The surface this nanobody covered was mostly helical, with a little loop, and it mixed polar side chains with several arginines and an exposed tyrosine. It belonged to an HTH domain-containing protein from Pasteurellaceae.

Target sequence: MDNLKPNAEIYHNPSREYISRLLTELQQHMSTSQIAKRLGVNRSTIYNYLREETDQRFTPCPYAVQFTLEVLLKSLKD

Starting nanobody: QVQLVESGGGLVQAGGSLRLSCAASGSTSSGDDVGWYRQAPGKQRELVATILGEDIILYADSVKGRFTISRDNAKNTVYLQMNSLKPEDTAVYYCRHDKLVGGDSIPYWGQGTQVTVSS

Predicted complex (target, then binder):
């Protein structure tokens, strides 16, 4: 059983592979626009988390955003 | 309103190839997110490939290197080239189009096309 307390030093994984997997699961239930609103970010900010690392617009997903995605996904699995 | 029609599915032997097409009609734009999902019997629908906005392409790990998503905006059509097909790729494949409306997007789904890969 994983520790449910947030801890960026242990759990931060901004990899495109991981973040895209979280977003793909959420997209079964909500659009990218709805996800952006739940996160409090612009849709373009989500796109920048998902660009190739060689793209100058790439921004690694902050842990706070990652954690919010994880919590949101858990809430949909009730 | 958007209508989506998938085509190109069928029966193919393992190792073979298929090309799926998704023709969209109605009000669409090049900024809409588009993609392919699939659902095997008794499983949840899962993402296969998606183009987010104009240039972000994501693939499920299970299809990377074998499948290629592409888009022809002039024909309003999204494609999925499927190579090196495996029996576990057997599923109904659905096209999805997230139409931008103001600050929101509205998901539209096609009716699905069956892909069956025999061993």
């Amino acid at each position: 059983m994983d520790n449910l307390k947030p801890n960026a030093e242990i759990y931060h994984n901004p990899s495109r592979e991981y973040i895209s997997r979280l977003l793909t699961e959420l997209q079964q239930h909500m659009s990218t626009s709805q996800i952006a609103k739940r996160l409090g970010v612009n849709r373009s900010t989500i796109y920048n988390y998902l660009r190739e690392e060689t793209d100058q617009r790439f921004t690694p997903c902050p842990y706070a955003v990652q954690f919010t995605l994880e919590v949101l996904l858990k809430s949909l699995k009730d | 309103q958007v209508q989506l029609v998938e085509s190109g599915g069928g029966l193919v032997q393992a190792g073979g190839s298929l090309r799926l097409s998704c023709a969209a009609s109605g009000s669409t734009s090049s900024g809409d997110d588009v993609g392919w999902y699939r659902q095997a019997p008794g499983k949840q629908r899962e993402l296969v490939a998606t183009i987010l906005g104009e240039d972000i392409i994501l693939y499920a790990d299970s299809v990377k290197g074998r499948f290629t998503i592409s888009r022809d905006n002039a024909k309003n059509t999204v494609y999925l080239q499927m190579n090196s097909l495996k029996p576990e790729d057997t599923a109904v494949y659905y096209c999805r189009h997230d139409k931008l409306v103001g600050g929101d997007s509205i998901p539209y789904w096609g009716q699905g096309t069956q892909v069956t890969v025999s061993s």

Residues are numbered sequentially along each chain, without an antibody numbering scheme. Every structure and every verdict on binding here came from computation, and none was measured. Each design made replacements in the baseline, meaning the best binder up to that point.

## Design 1: L100->A

We began in the binder's CDR3, where L100 rested against the target's R43. By prediction, the L100->A variant should bind about as well as the baseline, which stayed in place. Alanine only grazed R43, and hydrogen bonds from binder D33 to target T32 and binder S105 to target S31 disappeared. The leucine's packing apparently contributed little.

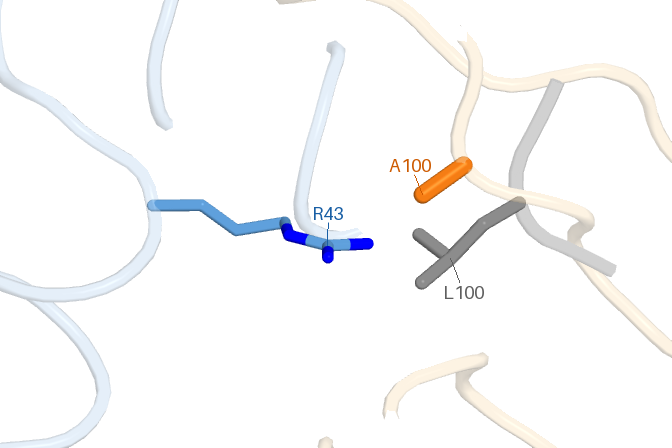
L100->A beside target R43, with the old side chain in gray, the new one in orange and target residues in blue. Dashes in these pictures mark polar contacts in a single prediction; a bond that most other predictions lack is treated as absent in the text.

## Design 2: G53->V

In CDR2, G53 made only a glancing contact with the target's Y47. Here's what G53->V did to this binder: it lowered predicted affinity. Valine packed against Y47, but binder D55 lost its salt bridges to target R51 and R57, while binder E54 picked up R51. The added packing may not have paid for rearranging the loop.

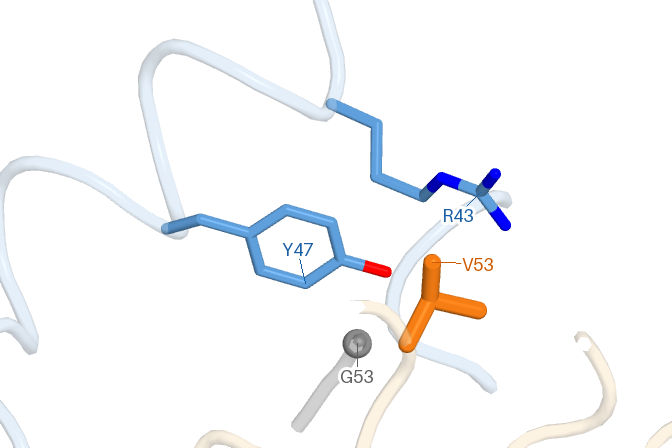
G53->V with target R43 and Y47.

## Design 3: I56->Y and D104->Q

CDR2's I56 lay against target Y47, L50 and R51, and CDR3's D104 formed a salt bridge with target K37. Benchmarked against the baseline, the variant with I56->Y and D104->Q ranked lower for predicted binding. The binder shifted, tyrosine kept only R51, and glutamine found no lasting partner. Either the poorer packing or the missing charge could have been responsible.

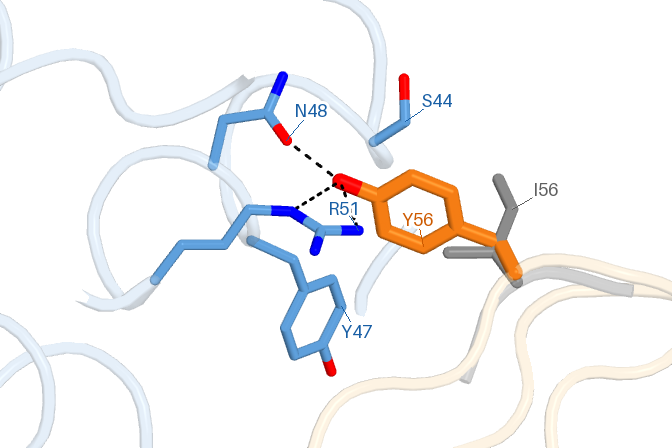
I56->Y with target S44, Y47, N48 and R51, the old binder laid onto the new pose.

## Design 4: L58->Y and S105->I

L58 in CDR2 packed against target S20, while S105 in CDR3 hydrogen-bonded to target S31. With L58->Y and S105->I, the binder should, by prediction, hold the target far less tightly than the baseline. No reliable placement emerged, so there were no new contacts to read. Isoleucine removed a hydroxyl and both replacements added bulk, but their effects could not be separated.

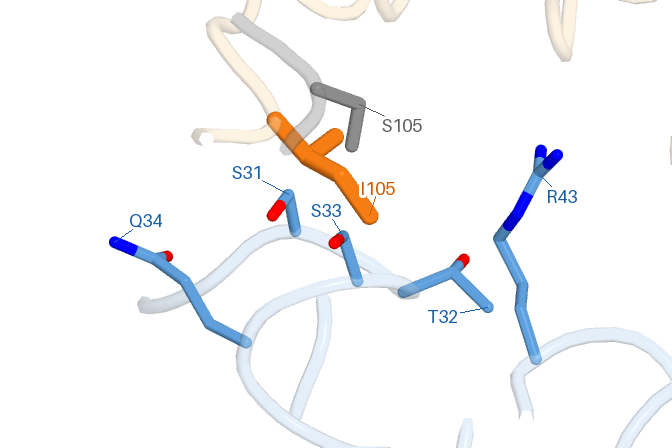
S105->I with target S31, T32, S33, Q34 and R43, the variant laid onto the earlier design's pose.

## Design 5: D33->N

CDR1's D33 hydrogen-bonded to the target's T32 and Y47. Here's what D33->N did: it reduced computed affinity. Asparagine kept those bonds, so the contacts alone gave no explanation. It has nearly aspartate's shape without the charge, which suggests that a negative charge mattered this close to target R43.

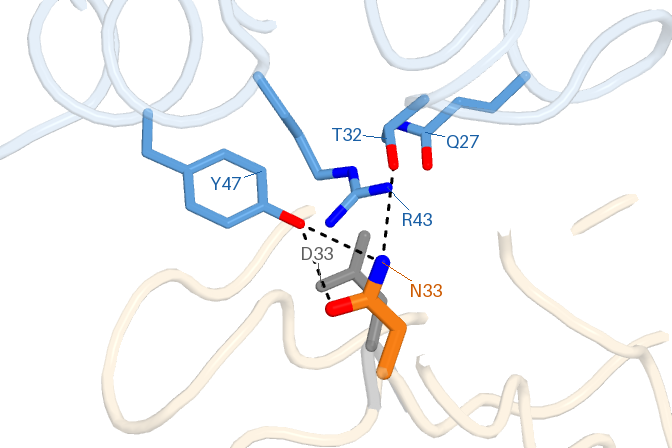
D33->N among target Q27, T32, R43 and Y47.

## Design 6: I57->L

I57 in CDR2 reached the target's R16 through a backbone hydrogen bond. Set against the baseline, the I57->L variant ranked about equally for predicted binding and was not kept. The bond survived, as one might expect when a contact uses the main chain and only the side chain's branching changes.

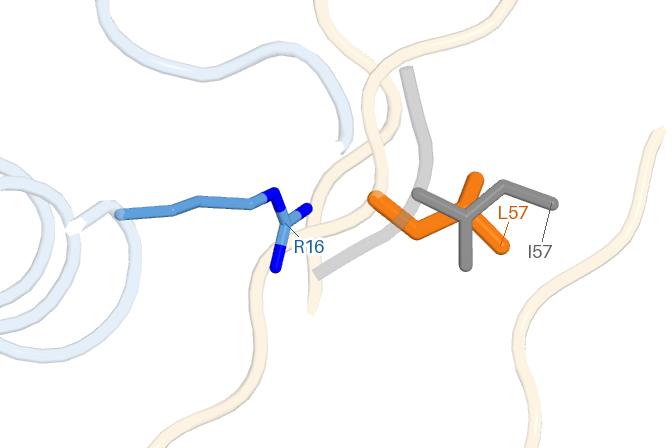
I57->L beside target R16.

## Design 7: L100->M

We returned to the binder's L100, lying against target R43. The L100->M variant was expected to bind about as well as the baseline, which remained unchanged. Methionine packed on R43 too, and binder L58 gained contact with target T24. With leucine, alanine and methionine all comparable, size here seemed unimportant in this baseline.

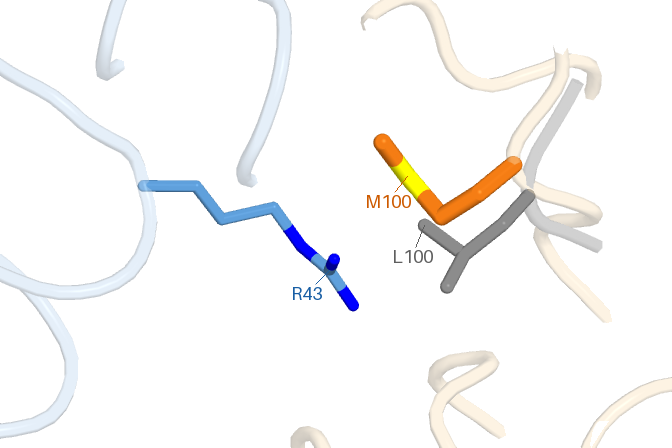
L100->M beside target R43.

## Design 8: I57->T

Next came I57->T, again at the binder residue whose backbone bonded to target R16. Its effect was to leave predicted affinity about where it was, and isoleucine stayed. Threonine merely brushed R16, so neither a large hydrophobic side chain nor that particular bond appeared essential.

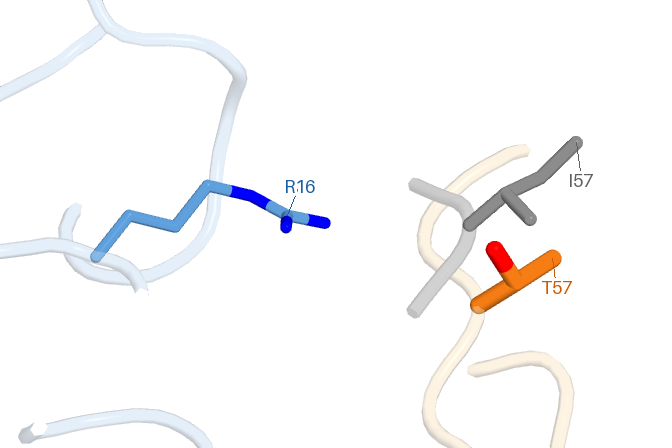
I57->T beside target R16.

## Design 9: L100->A and G103->D

Within CDR3, L100 packed on target R43, and G103 lightly touched target S33 and K37. Benchmarked against the baseline, the variant with L100->A and G103->D ranked higher for predicted binding, and it became the new baseline.

Alanine grazed R43, and the aspartate had no consistent partner. Yet binder D33 gained a salt bridge to R43 and packing on target Y47, and binder Y37 bonded to the backbone of target T24. The links from binder D61 to target R21 and binder S105 to target S31 dropped away. Since L100->A alone had been neutral, G103->D probably made the difference, alone or in combination, perhaps by bringing negative charge toward a positive surface.

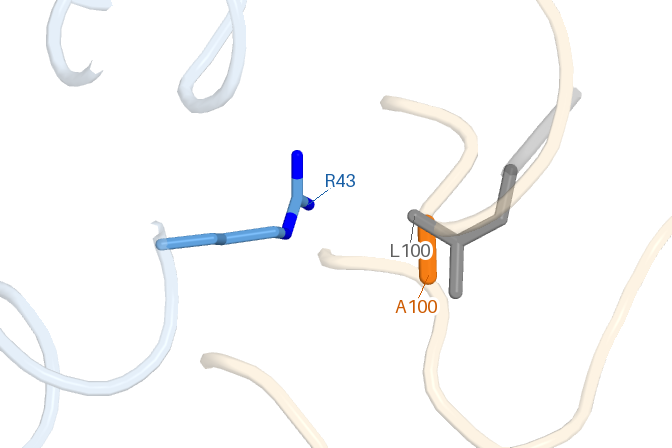
L100->A beside target R43.

## Design 10: G53->Y and L58->Y

Back in CDR2, G53 skimmed target Y47 and L58 rested on target S20. The variant with G53->Y and L58->Y should bind, in the model, about as well as the baseline, so neither was carried forward. Y53 packed on Y47, while Y58 packed on target E17 and S20 and hydrogen-bonded to E17. Binder E54 took over the salt bridges to target R51 and R57 from binder D55. Gains and losses may have cancelled. Tyrosine could evidently fit at 58, casting some suspicion on S105->I in design 4.

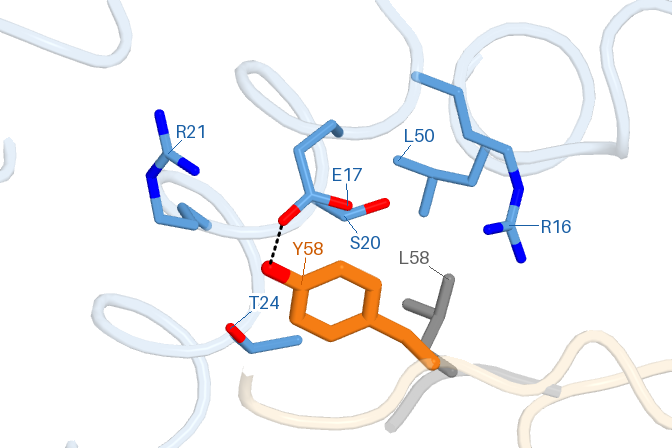
L58->Y with target R16, E17, S20, R21, T24 and L50.

## Design 11: G31->Y and D33->E

In CDR1, G31 was just within reach of target Y47. D33 bonded to target T32 and Y47, packed on Y47 and paired with target R43. Here's what G31->Y and D33->E did together: they lowered predicted affinity. Tyrosine made no stable contact, and glutamate kept the hydrogen bonds but not the salt bridge. The binder moved, and its framework Y37 and R45 lost contacts with target Q28. Glutamate's extra length may have displaced it, though the tyrosine could have too.

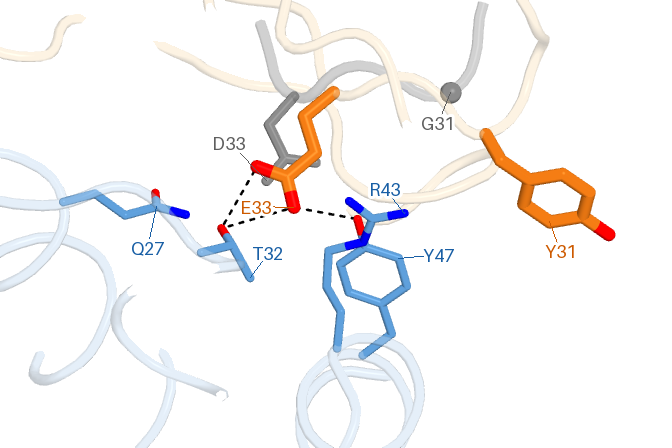
G31->Y and D33->E with target Q27, T32, R43 and Y47.

## Design 12: I57->P

The binder's I57 still held target R16 through its backbone. Compared with the baseline, the I57->P variant ranked far lower for predicted binding. That bond persisted, but binder D33 stopped packing on target Y47, and framework hydrogen bonds to target T24 and Q28 vanished. Unlike leucine and threonine, proline restricts the main chain and lacks an amide hydrogen, so it may have distorted the strand supporting CDR2.

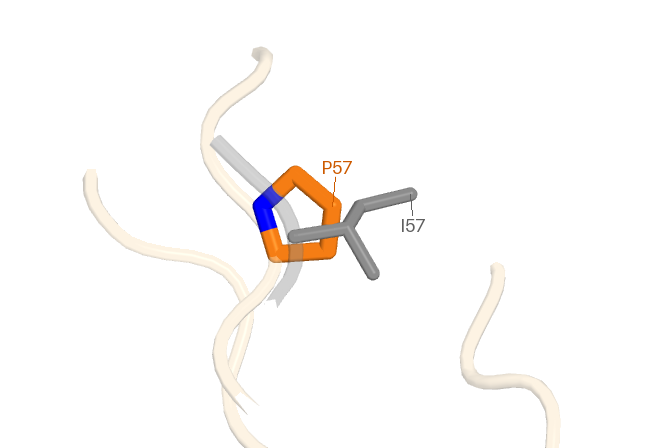
I57->P, with no target residue close enough to be drawn.

## Design 13: K99->R

CDR3's K99 had only faint contact with target S33 and R43. The K99->R variant should, by prediction, bind more tightly than the baseline, and it took over that role. R99 made a backbone hydrogen bond to R43. Since the charge was unchanged and the bond used the main chain, arginine may have helped indirectly, by settling the loop.

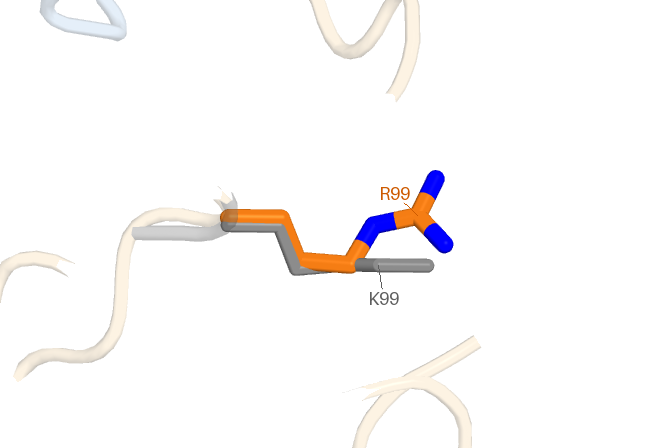
K99->R, with no target residue close enough to be drawn.

## Design 14: S105->T

In this baseline, binder S105 bonded backbone to backbone with target S31 and packed on target Q34. Here's what S105->T did: it weakened predicted binding. Threonine lay against target S33 and R43 instead, the pose changed, and binder D33 lost its bond to target T32. Threonine and the earlier isoleucine both branch next to the backbone, which this close approach may not accommodate.

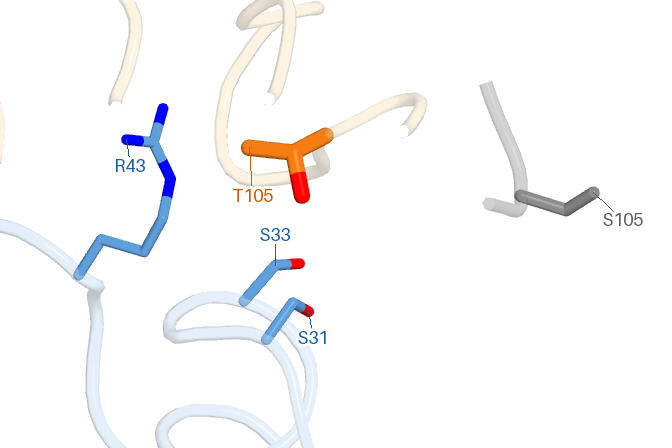
S105->T with target S31, S33 and R43, the old binder laid onto the new pose.

## Design 15: A100->E

The binder's A100 sat at the fringe of target S33 and R43. Benchmarked against the baseline, the A100->E variant ranked far lower for predicted binding. Glutamate did form a salt bridge with R43 and a hydrogen bond with S33, but binder Y37 lost its bond to target T24, and binder R45 loosened on target Q28. An attractive local pairing apparently came at the framework's expense.

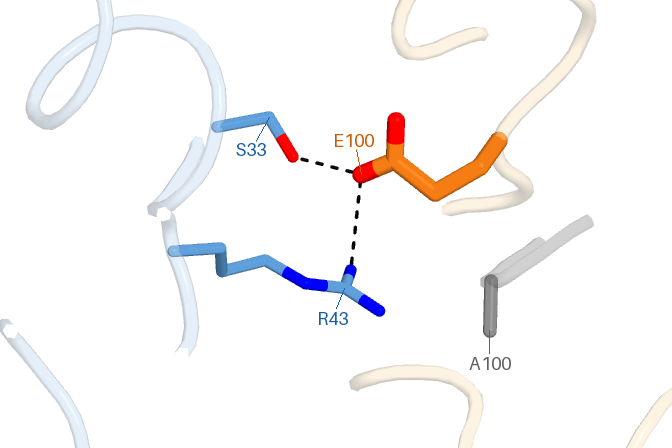
A100->E with target S33 and R43, the old binder laid onto the new pose.

## Design 16: L52->S

L52 in CDR2 packed against the ring of target Y47. The L52->S variant was expected to bind far less tightly than the baseline. Serine still touched Y47, but the binder slid, its D33 no longer packed on that ring, and its Y37 came off target Q28. A small polar side chain probably could not supply leucine's hydrophobic support.

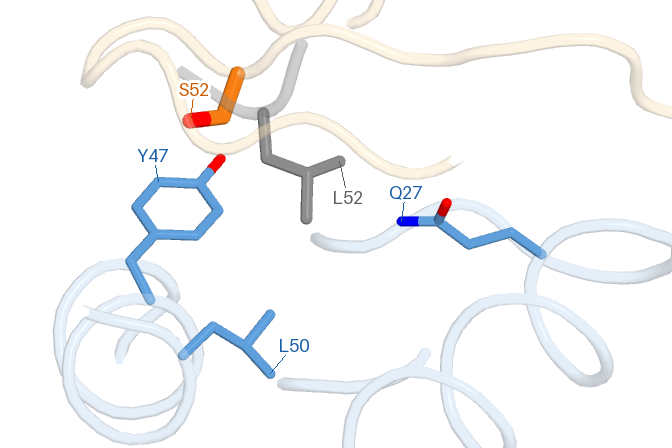
L52->S with target Q27, Y47 and L50.

## Design 17: D98->Y

CDR3's D98 packed on target S31, hydrogen-bonded to the backbone and side chain of target T32, and formed a salt bridge with target R43. Here's what D98->Y did: it lowered modelled affinity. Tyrosine retained only the S31 packing, the pose moved, and binder D33 also lost its bridge to R43. A compact carboxylate seemed to suit this polar spot better than a neutral ring.

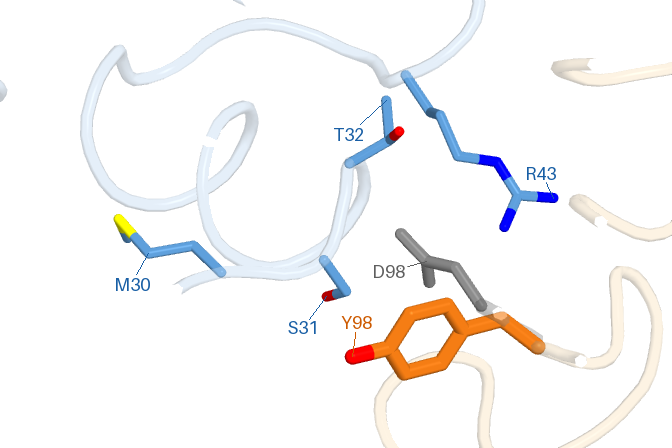
D98->Y with target M30, S31, T32 and R43.

## Design 18: L58->D and R99->W

The binder's L58 lay on target S20, and its R99 made a backbone bond to target R43. Against the baseline, the variant with L58->D and R99->W ranked far lower for predicted binding. Aspartate hydrogen-bonded to S20, while tryptophan had no steady hold on the target. Binder D33 lost its bridge to R43, and binder D98 a bond to target T32. Lost hydrophobic packing or a disturbed CDR3 could each explain this.

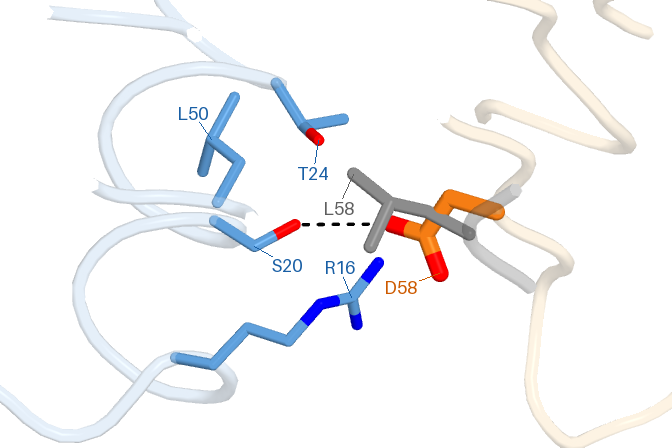
L58->D with target R16, S20, T24 and L50.

## Design 19: A100->M

We came back to the binder's A100, in slight contact with target S33 and R43. By prediction, the A100->M variant should bind less tightly than the baseline. Methionine packed on R43, but the binder shifted and its Y37 lost contacts with target T24 and Q28. Methionine had been tolerated in design 7, so the loop may have become less accommodating once it carried D103 and R99.

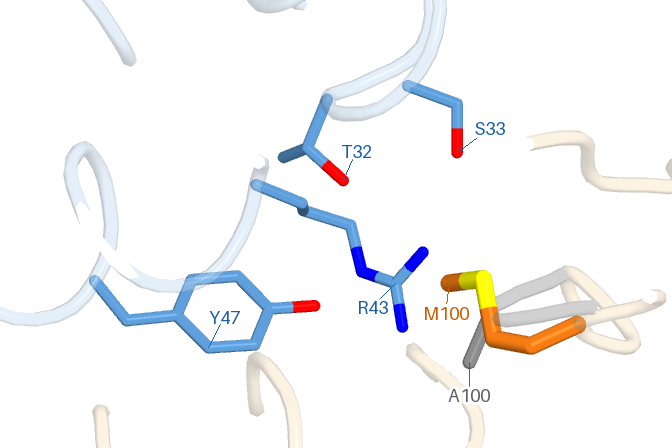
A100->M with target T32, S33, R43 and Y47.

## What the predictions favored

The best binder overall was design 13, carrying K99->R, L100->A and G103->D. It ranked far above the starting nanobody for predicted binding, with moderate confidence in its modelled interface.

Final sequence: QVQLVESGGGLVQAGGSLRLSCAASGSTSSGDDVGWYRQAPGKQRELVATILGEDIILYADSVKGRFTISRDNAKNTVYLQMNSLKPEDTAVYYCRHDRAVGDDSIPYWGQGTQVTVSS

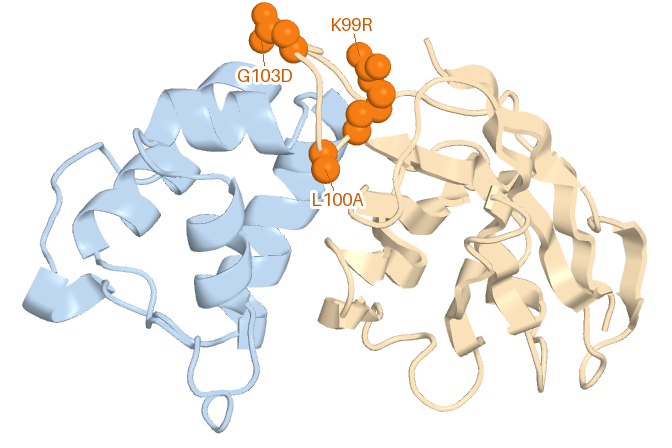
The final complex, with the target in pale blue, the binder in pale orange and side chains that differ from the start as orange spheres.

The predictions favored short acidic side chains at binder positions 33 and 98, facing target T32 and R43. Further negative charges met the target's basic residues: in the final model, binder D55 paired with R51 and R57, and binder D103 with K37. Around target Y47, the models favored hydrophobic support from binder L52 and probably I56.

In the final CDR3, arginine was preferred to lysine at 99, alanine to longer side chains at 100, and serine to threonine at 105, against target S31. Binder position 57 accepted leucine or threonine, but proline was strongly disfavored.

The framework also carried the interface, with binder Y37, R45, L47 and W109 covering target T24 and Q28. These residues were never replaced, but contacts from Y37 and R45 were often lost when predicted binding fell. Above all, the predictions argued against extra bulk or a new local salt bridge that disturbed this framework seat or the acidic contacts around target R43.